Side-chain swaps in a minibinder against Komagataella topoisomerase I damage affected protein 2

A binder at this site has to meet the edge of a β-strand, which offers backbone hydrogen bonds, while also accommodating the mix of greasy and polar side chains on the neighboring strands and helices. The target is topoisomerase I damage affected protein 2 from Komagataella, and the binder is a 67-residue miniprotein. All structures and outcomes here are computed, reflecting a model's rating of the interface rather than any measurement.

Target sequence: MKIEETKQINIESLPLEKDLLVEKIKSAVEDPELELGPELVKKLISEILGELTSKSSLHKFFVNVVRIQGVEGDNLNICNTSGGHWDQHKDGLLNFKVEVEGGILMVSIVWLRSQ

Starting binder: SLEAEAEGDGSVEIDDDGRVRIEPESDDPLEVTVRDKDLEIESPVVVPAGVRAELDLDDLRVEIEAS

The two are predicted to dock like this:
């Protein structure tokens, strides 16, 4: 398993330590009871959202996981881009590329300060 | 061959270019699963209330707008 940070914008405004998110990703992917599949991804999203919302009630959180299975990353044109209309001082983005046995997970997290 | 399933109140639209537009219509987040069977891609997304998202799975691009 390999986890790469592919993009970050305004990371200092993230309401928790980035390493907590990395640990949540590792925990979900290394769970011996879950195979790479829809259930693993649902657990991952739930744990990321749970951690984020436990640290801040002043943010809205967007979480997306793209699961690519049965294909090497070299065979796909993968682009981690994001755009939007957000506050450049309060809002931010963090993208991960997670290489696992059997596939790739692309994790995107956006935090938007509502106040 | 894009498909989208939503859990919750909101709109999900797929255009001819393969872009998926997602907008929650309640105070609750909208959970959407977007699939591209040709690329064997499945992309669950949670979009919070008051946010509009557009996904392009061919480029793995996400555009987000808070209202």
């Amino acid at each position: 398993m390999k986890i790469e940070e592919t993009k970050q914008i305004n990371i200092e405004s993230l309401p928790l330590e980035k390493d907590l998110l990395v640990e949540k990703i590792k925990s979900a992917v290394e769970d011996p009871e879950l195979e790479l599949g829809p259930e693993l991804v649902k657990k991952l999203i739930s744990e990321i959202l749970g951690e984020l919302t436990s640290k801040s009630s002043l943010h809205k959180f967007f979480v997306n996981v793209v699961r690519i299975q049965g294909v090497e990353g070299d065979n796909l044109n993968i682009c981690n881009t994001s755009g939007g209309h957000w506050d450049q001082h309060k809002d931010g983005l963090l993208n991960f590329k997670v290489e696992v046995e059997g596939g790739i997970l692309m994790v995107s997290i956006v935090w938007l300060r509502s106040q | 061959s894009l498909e989208a399933e939503a859990e919750g109140d909101g709109s999900v639209e797929i255009d001819d270019d393969g872009r998926v537009r997602i907008e929650p219509e309640s105070d609750d987040p909208l959970e959407v699963t977007v699939r591209d069977k040709d690329l064997e891609i499945e992309s669950p997304v949670v979009v919070p209330a008051g946010v509009r998202a557009e996904l392009d799975l061919d480029d793995l691009r996400v555009e987000i707008e808070a209202s």

In the starting design, binder residues 42 to 47 form a strand that pairs with the target's V63 to R67. A loop then passes the target's K60, and two further binder strands contribute nonpolar contacts. Each mutant carries one swap and is compared with the parent, meaning the best design up to that point.

G50→S adds a side chain to a binder loop glycine that only grazes the target's K60. The mutant scores below the parent and has no reliable pose. Glycine allows backbone angles that are costly for other residues, and this loop may need them.

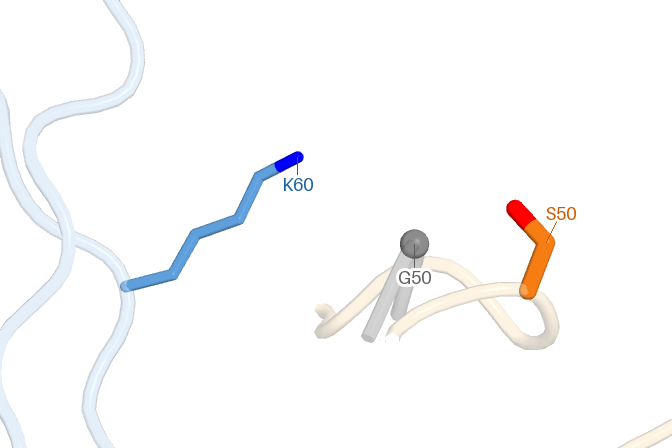
G50→S beside target K60, with the old side chain in gray, the new one in orange and the target's residues in blue. Dashes in these pictures mark polar contacts in a single prediction; the text follows the consensus of the predictions, so the two can differ.

E40→G removes a glutamate from the start of the binder's pairing strand, where it lies in marginal contact with the target's R67, I68 and Q69. The swap is predicted to weaken binding, and the model cannot place the mutant with confidence. Such light contacts explain little, but glycine is a poor strand former and may let this end fray.

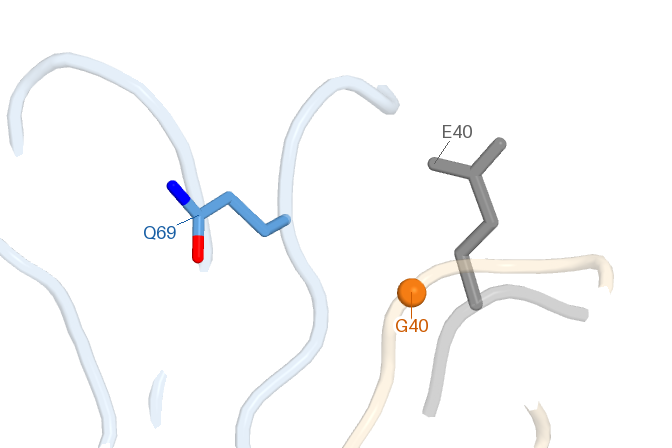
E40→G near target Q69, with the mutant laid onto the parent's pose.

I64→F puts an aromatic ring on the binder's last strand, where the isoleucine packs against the target's F62 and V110 and makes a backbone hydrogen bond with G83. The modelled interaction gets weaker, with no dependable pose. Both residues are hydrophobic, so the difficulty is probably the ring's size or shape.

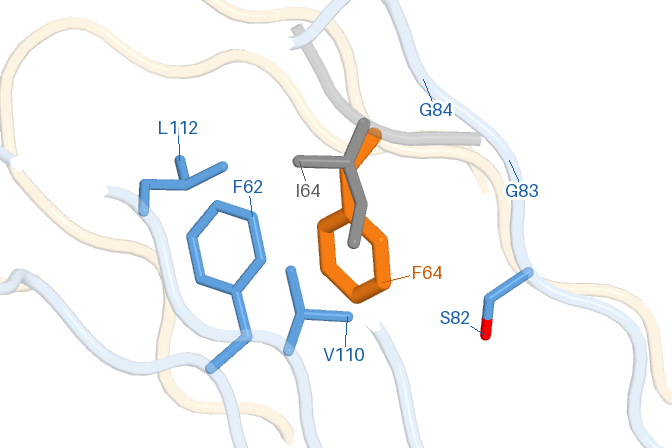
I64→F among target F62, S82, G83, G84, V110 and L112.

V45→A trims two methyl groups from a valine in the pairing strand that rests on the target's F62 and N64. This mutant scores far above the parent and takes its place. Alanine keeps both contacts, while binder E40 gains a backbone hydrogen bond with target Q69 and binder I41 packs on target I68. Binder L60 loses its contact with target V66. The smaller side chain probably lets the strand settle against the target and pair over a longer stretch.

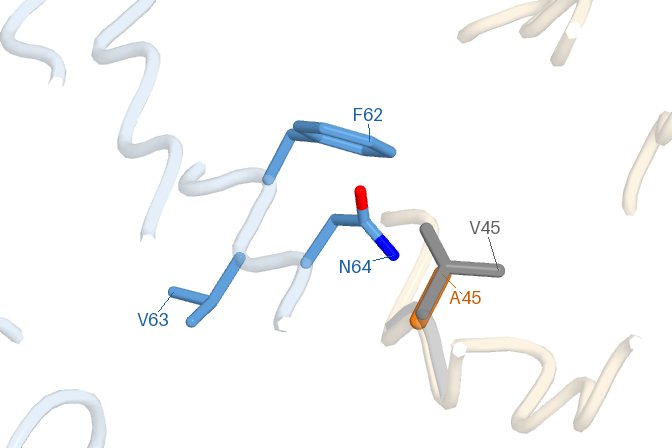
V45→A against target F62, V63 and N64.

S43→Y, made in the new parent, replaces a binder serine that hydrogen bonds to the target's N64 and touches V66. Predicted binding is greatly impaired, and no trustworthy pose emerges. Tyrosine also carries a hydroxyl, but at the far end of a large ring for which there is probably no room between the chains.

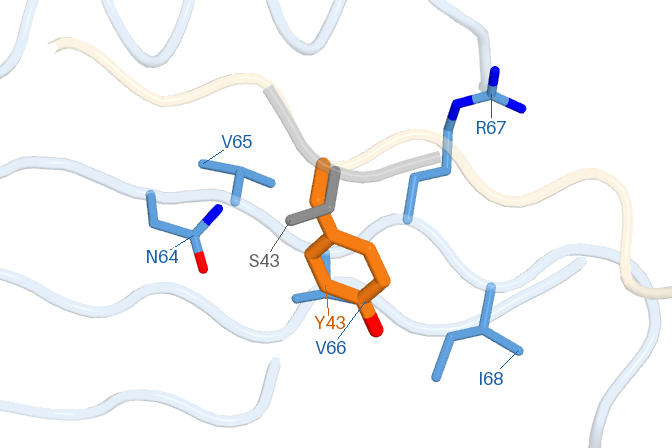
S43→Y near target N64, V65, V66, R67 and I68, with the mutant laid onto the parent's pose.

L60→K introduces a charge on the binder's last strand, at a leucine that now packs against the target's I68. By the model, the mutant is less likely to bind. The lysine lies instead against the target's I78 and C79 and forms hydrogen bonds with T81 through the backbone, while binder I64 picks up target L112. These additions apparently do not make up for removing a nonpolar side chain from a nonpolar patch.

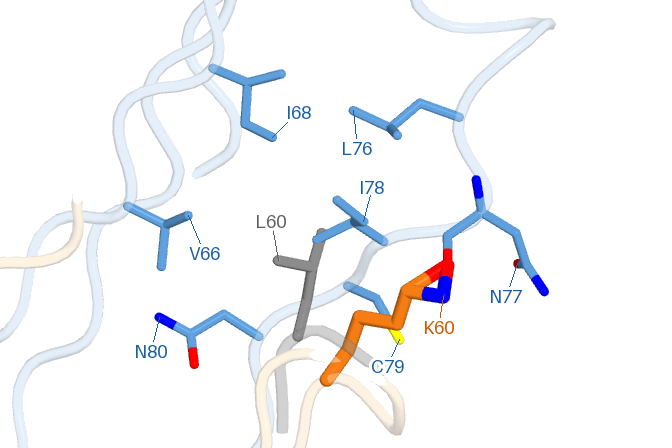
L60→K with target V66, I68, L76, N77, I78, C79 and N80.

R61→F exchanges the adjacent binder arginine, which only brushes the target's C79 and N80, for an aromatic residue. It scores below the parent. The phenylalanine merely skims target T81, so the ring finds little to bury itself against. The contacts do not otherwise account for the loss.

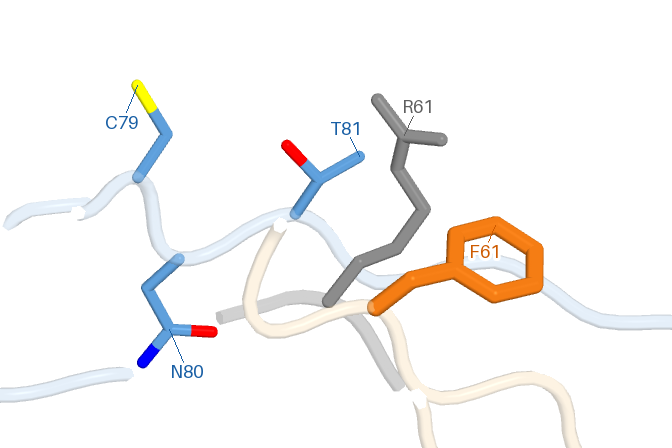
R61→F near target C79, N80 and T81.

I64→N tests a polar residue of similar size at binder position 64. In this parent the isoleucine packs on the target's F62, W86 and V110 and pairs through its backbone with G84. The swap is predicted to impair binding. The pose shifts, and the asparagine hydrogen bonds to target K60 and touches L112. Binder V51 now meets target K60, and binder L60 reaches target F62 and pairs with T81. An amide is probably a poor occupant of the hydrophobic spot that isoleucine fills, and the rearrangement does not compensate.

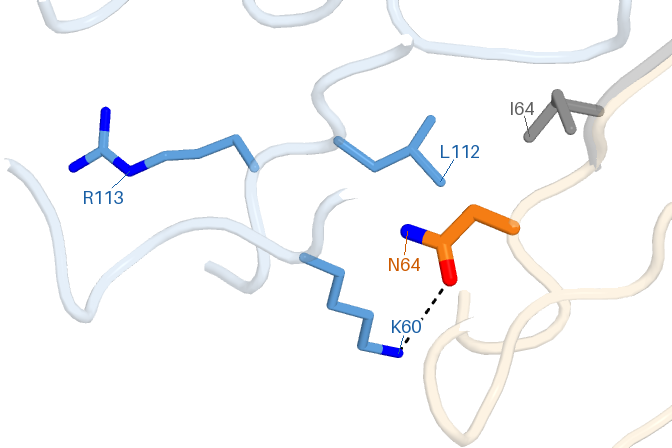
I64→N with target K60, L112 and R113, the parent binder being laid onto the new pose.

I14→V shortens a residue in the binder's second strand that has no lasting contact with the target. The mutant scores about level with the parent, which is kept. Valine makes no steady contact either, and a conservative change away from the interface would be expected to matter little.

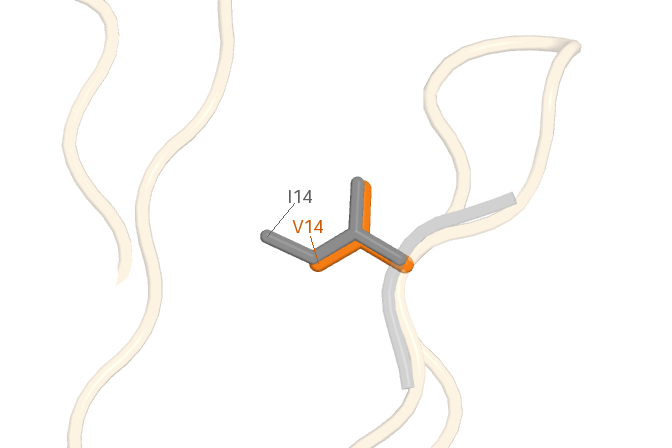
I14→V, with no target residue close enough to be drawn.

V46→G strips the side chain from a valine in the binder's pairing strand that packs on the target's helical L49 and shares a backbone hydrogen bond with V63. The modelled interaction becomes much weaker, and the pose is left uncertain. Glycine could still make the backbone bond in principle, but it offers nothing to L49 and makes the strand more flexible. Either effect may contribute.

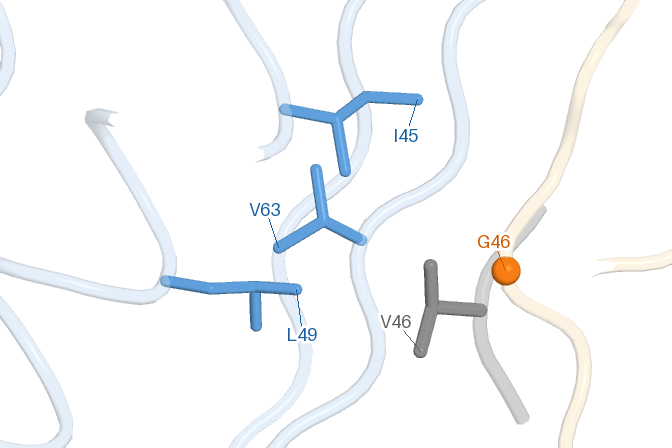
V46→G with target I45, L49 and V63.

E42→Q neutralizes a binder glutamate that holds the target's R67 by both a backbone hydrogen bond and a salt bridge. The mutant is less likely to bind, according to the model. The backbone bond survives, and the salt bridge becomes an ordinary hydrogen bond. Since the two side chains have nearly the same shape, the negative charge is probably what counts.

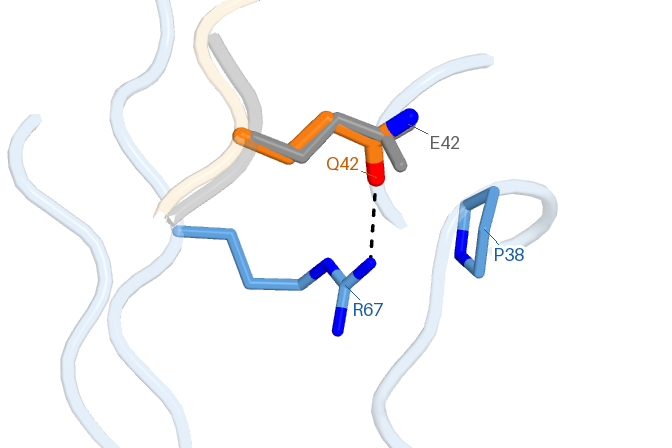
E42→Q with target P38 and R67.

S43→N gives an amide to the binder serine that hydrogen bonds to target N64 and sits against V66. The result scores far below the parent. Asparagine keeps both contacts, and binder L60 regains target V66, so the contacts alone do not explain the drop. Taken with the tyrosine mutant, it suggests that this position has room for little more than serine.

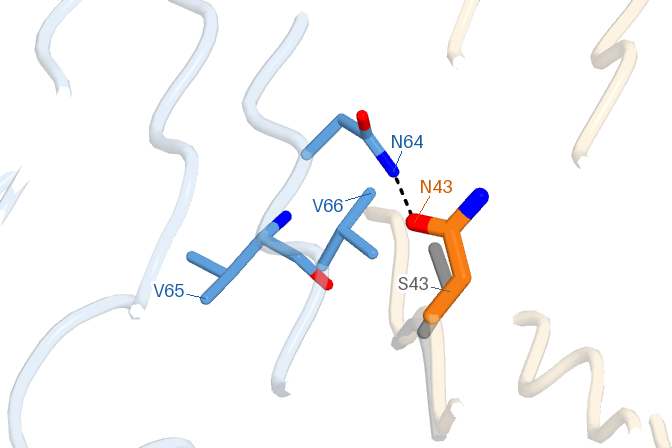
S43→N with target N64, V65 and V66.

A53→L enlarges an alanine, in the binder strand after the loop, that touches the target's F62. The swap is predicted to weaken binding sharply, and the model finds no convincing placement. Several binder side chains already surround F62, and a leucine probably crowds them or holds the two chains apart.

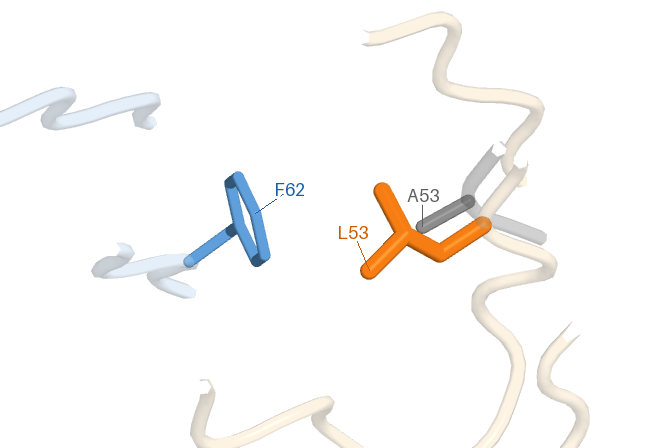
A53→L beside target F62.

P48→S replaces the binder proline just past the pairing strand, whose ring lies against the target's K60, F61 and F62. The mutant is much less likely to bind, by the model, and lacks a well-defined pose. Serine supplies neither the ring's nonpolar surface nor its restraint on the backbone, and both may matter at the entry to this loop.

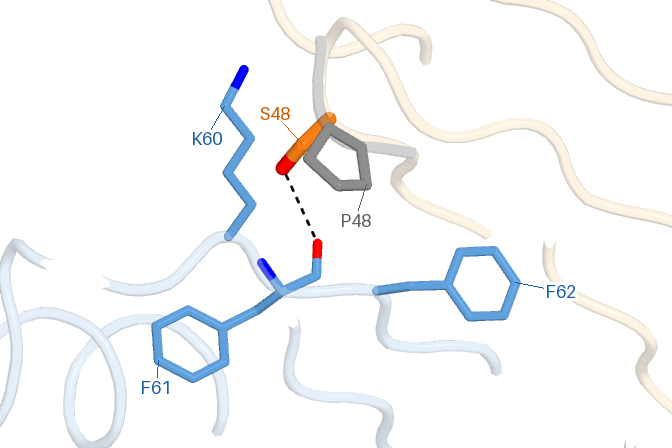
P48→S with target K60, F61 and F62.

A66→R places a long, positively charged side chain near the binder's C terminus, where alanine hardly reaches the target's H85 and L112. The swap is predicted to strengthen binding, and the mutant becomes the parent. The arginine forms a salt bridge with target D91, packs on L112 and hydrogen bonds to the backbone of R113. It seems to suit this rim of the site because its hydrocarbon stem can cover the leucine while its charged tip reaches polar partners.

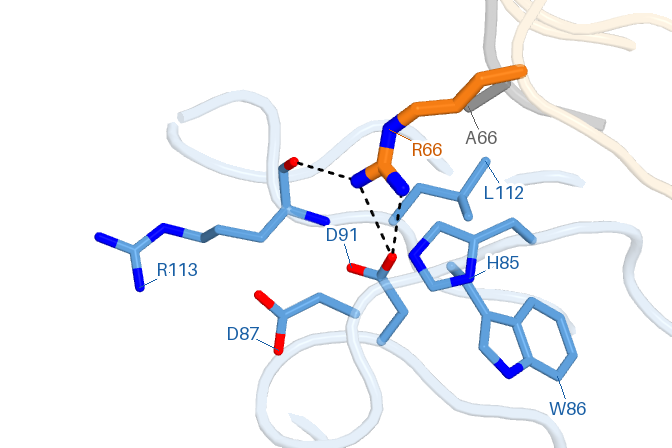
A66→R with target H85, W86, D87, D91, L112 and R113.

P44→S, added to V45→A + A66→R, changes a proline within the binder's pairing strand. The proline packs on the target's helical V41 and I45, and its backbone hydrogen bonds with N64 and V65. The modelled interaction gets stronger, and this swap too is carried forward. Serine keeps the backbone bonds but gives up the helix contacts. Binder E42 now also packs on target R67, while binder S43 loses its contact with target V66 and binder A53 its contact with F62. The contacts do not readily explain the gain. Proline has no amide hydrogen and tends to distort strands, so serine may allow more regular pairing.

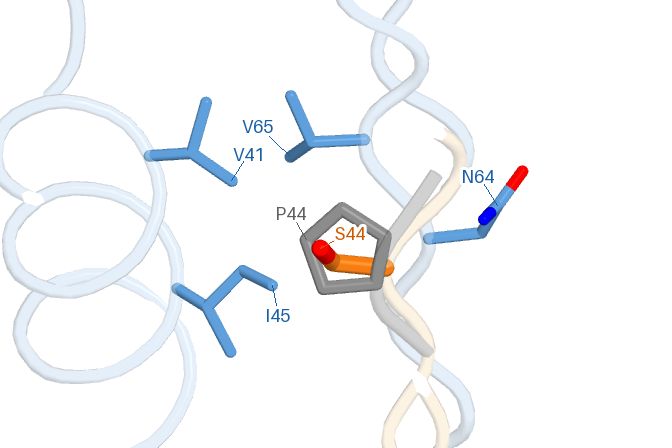
P44→S with target V41, I45, N64 and V65.

I64→H brings a polar ring to the binder isoleucine that, in the current parent, packs on the target's F62 and V110 and pairs through its backbone with S82 and G84. It scores far below the parent. Histidine packs only on target L112, and binder R66 loses both its contact with L112 and its hydrogen bond to the backbone of H85. New contacts of binder V46, V51 and L60 with target I45, K60 and F62, respectively, do not offset this. Phenylalanine, asparagine and histidine all fare worse than isoleucine here, suggesting a need for its branched aliphatic shape as well as its hydrophobicity.

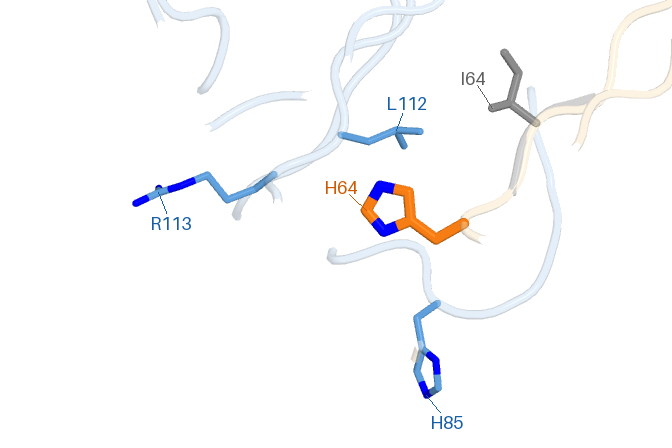
I64→H with target H85, L112 and R113, the parent binder being laid onto the new pose.

The best design overall is P44→S + V45→A + A66→R. It scores far above the starting binder, and its interface is predicted with confidence.

Final binder: SLEAEAEGDGSVEIDDDGRVRIEPESDDPLEVTVRDKDLEIESSAVVPAGVRAELDLDDLRVEIERS

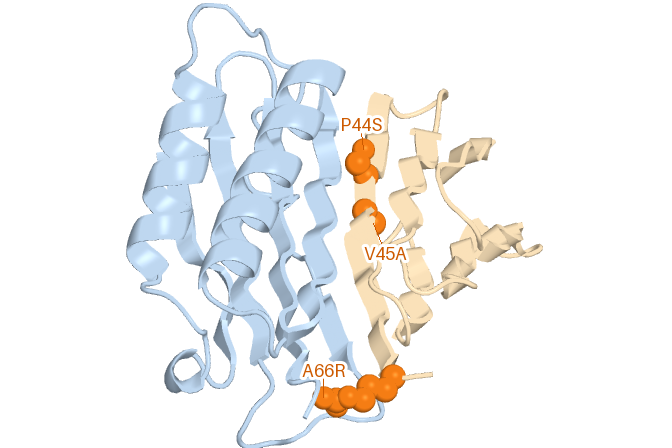
The final complex, with the target in pale blue, the binder in pale orange and the side chains that differ from the start as orange spheres.

The predictions favor a binder that pairs its backbone with the target on two fronts: binder residues 40 to 46 along target V63 to Q69, and binder V62 and I64 along target N80 to G84. In the first strand they favor small side chains in the middle, namely serine at 43 to bond with target N64, serine over proline at 44, and alanine over valine at 45. Target F62 is the hydrophobic center, covered by binder A45, V47, P48, V62 and I64, while binder V46 meets target L49 and binder L60 meets target I68 and L76. Charge is favored where it has a partner, with binder E42 facing target R67 and binder R66 facing target D91.

The predictions disfavor larger side chains at binder positions 43 and 53, aromatic or polar replacements for I64, lysine at 60, phenylalanine at 61, and glycine at strand positions 40 and 46. They also favor leaving the binder loop's P48 and G50 as they are.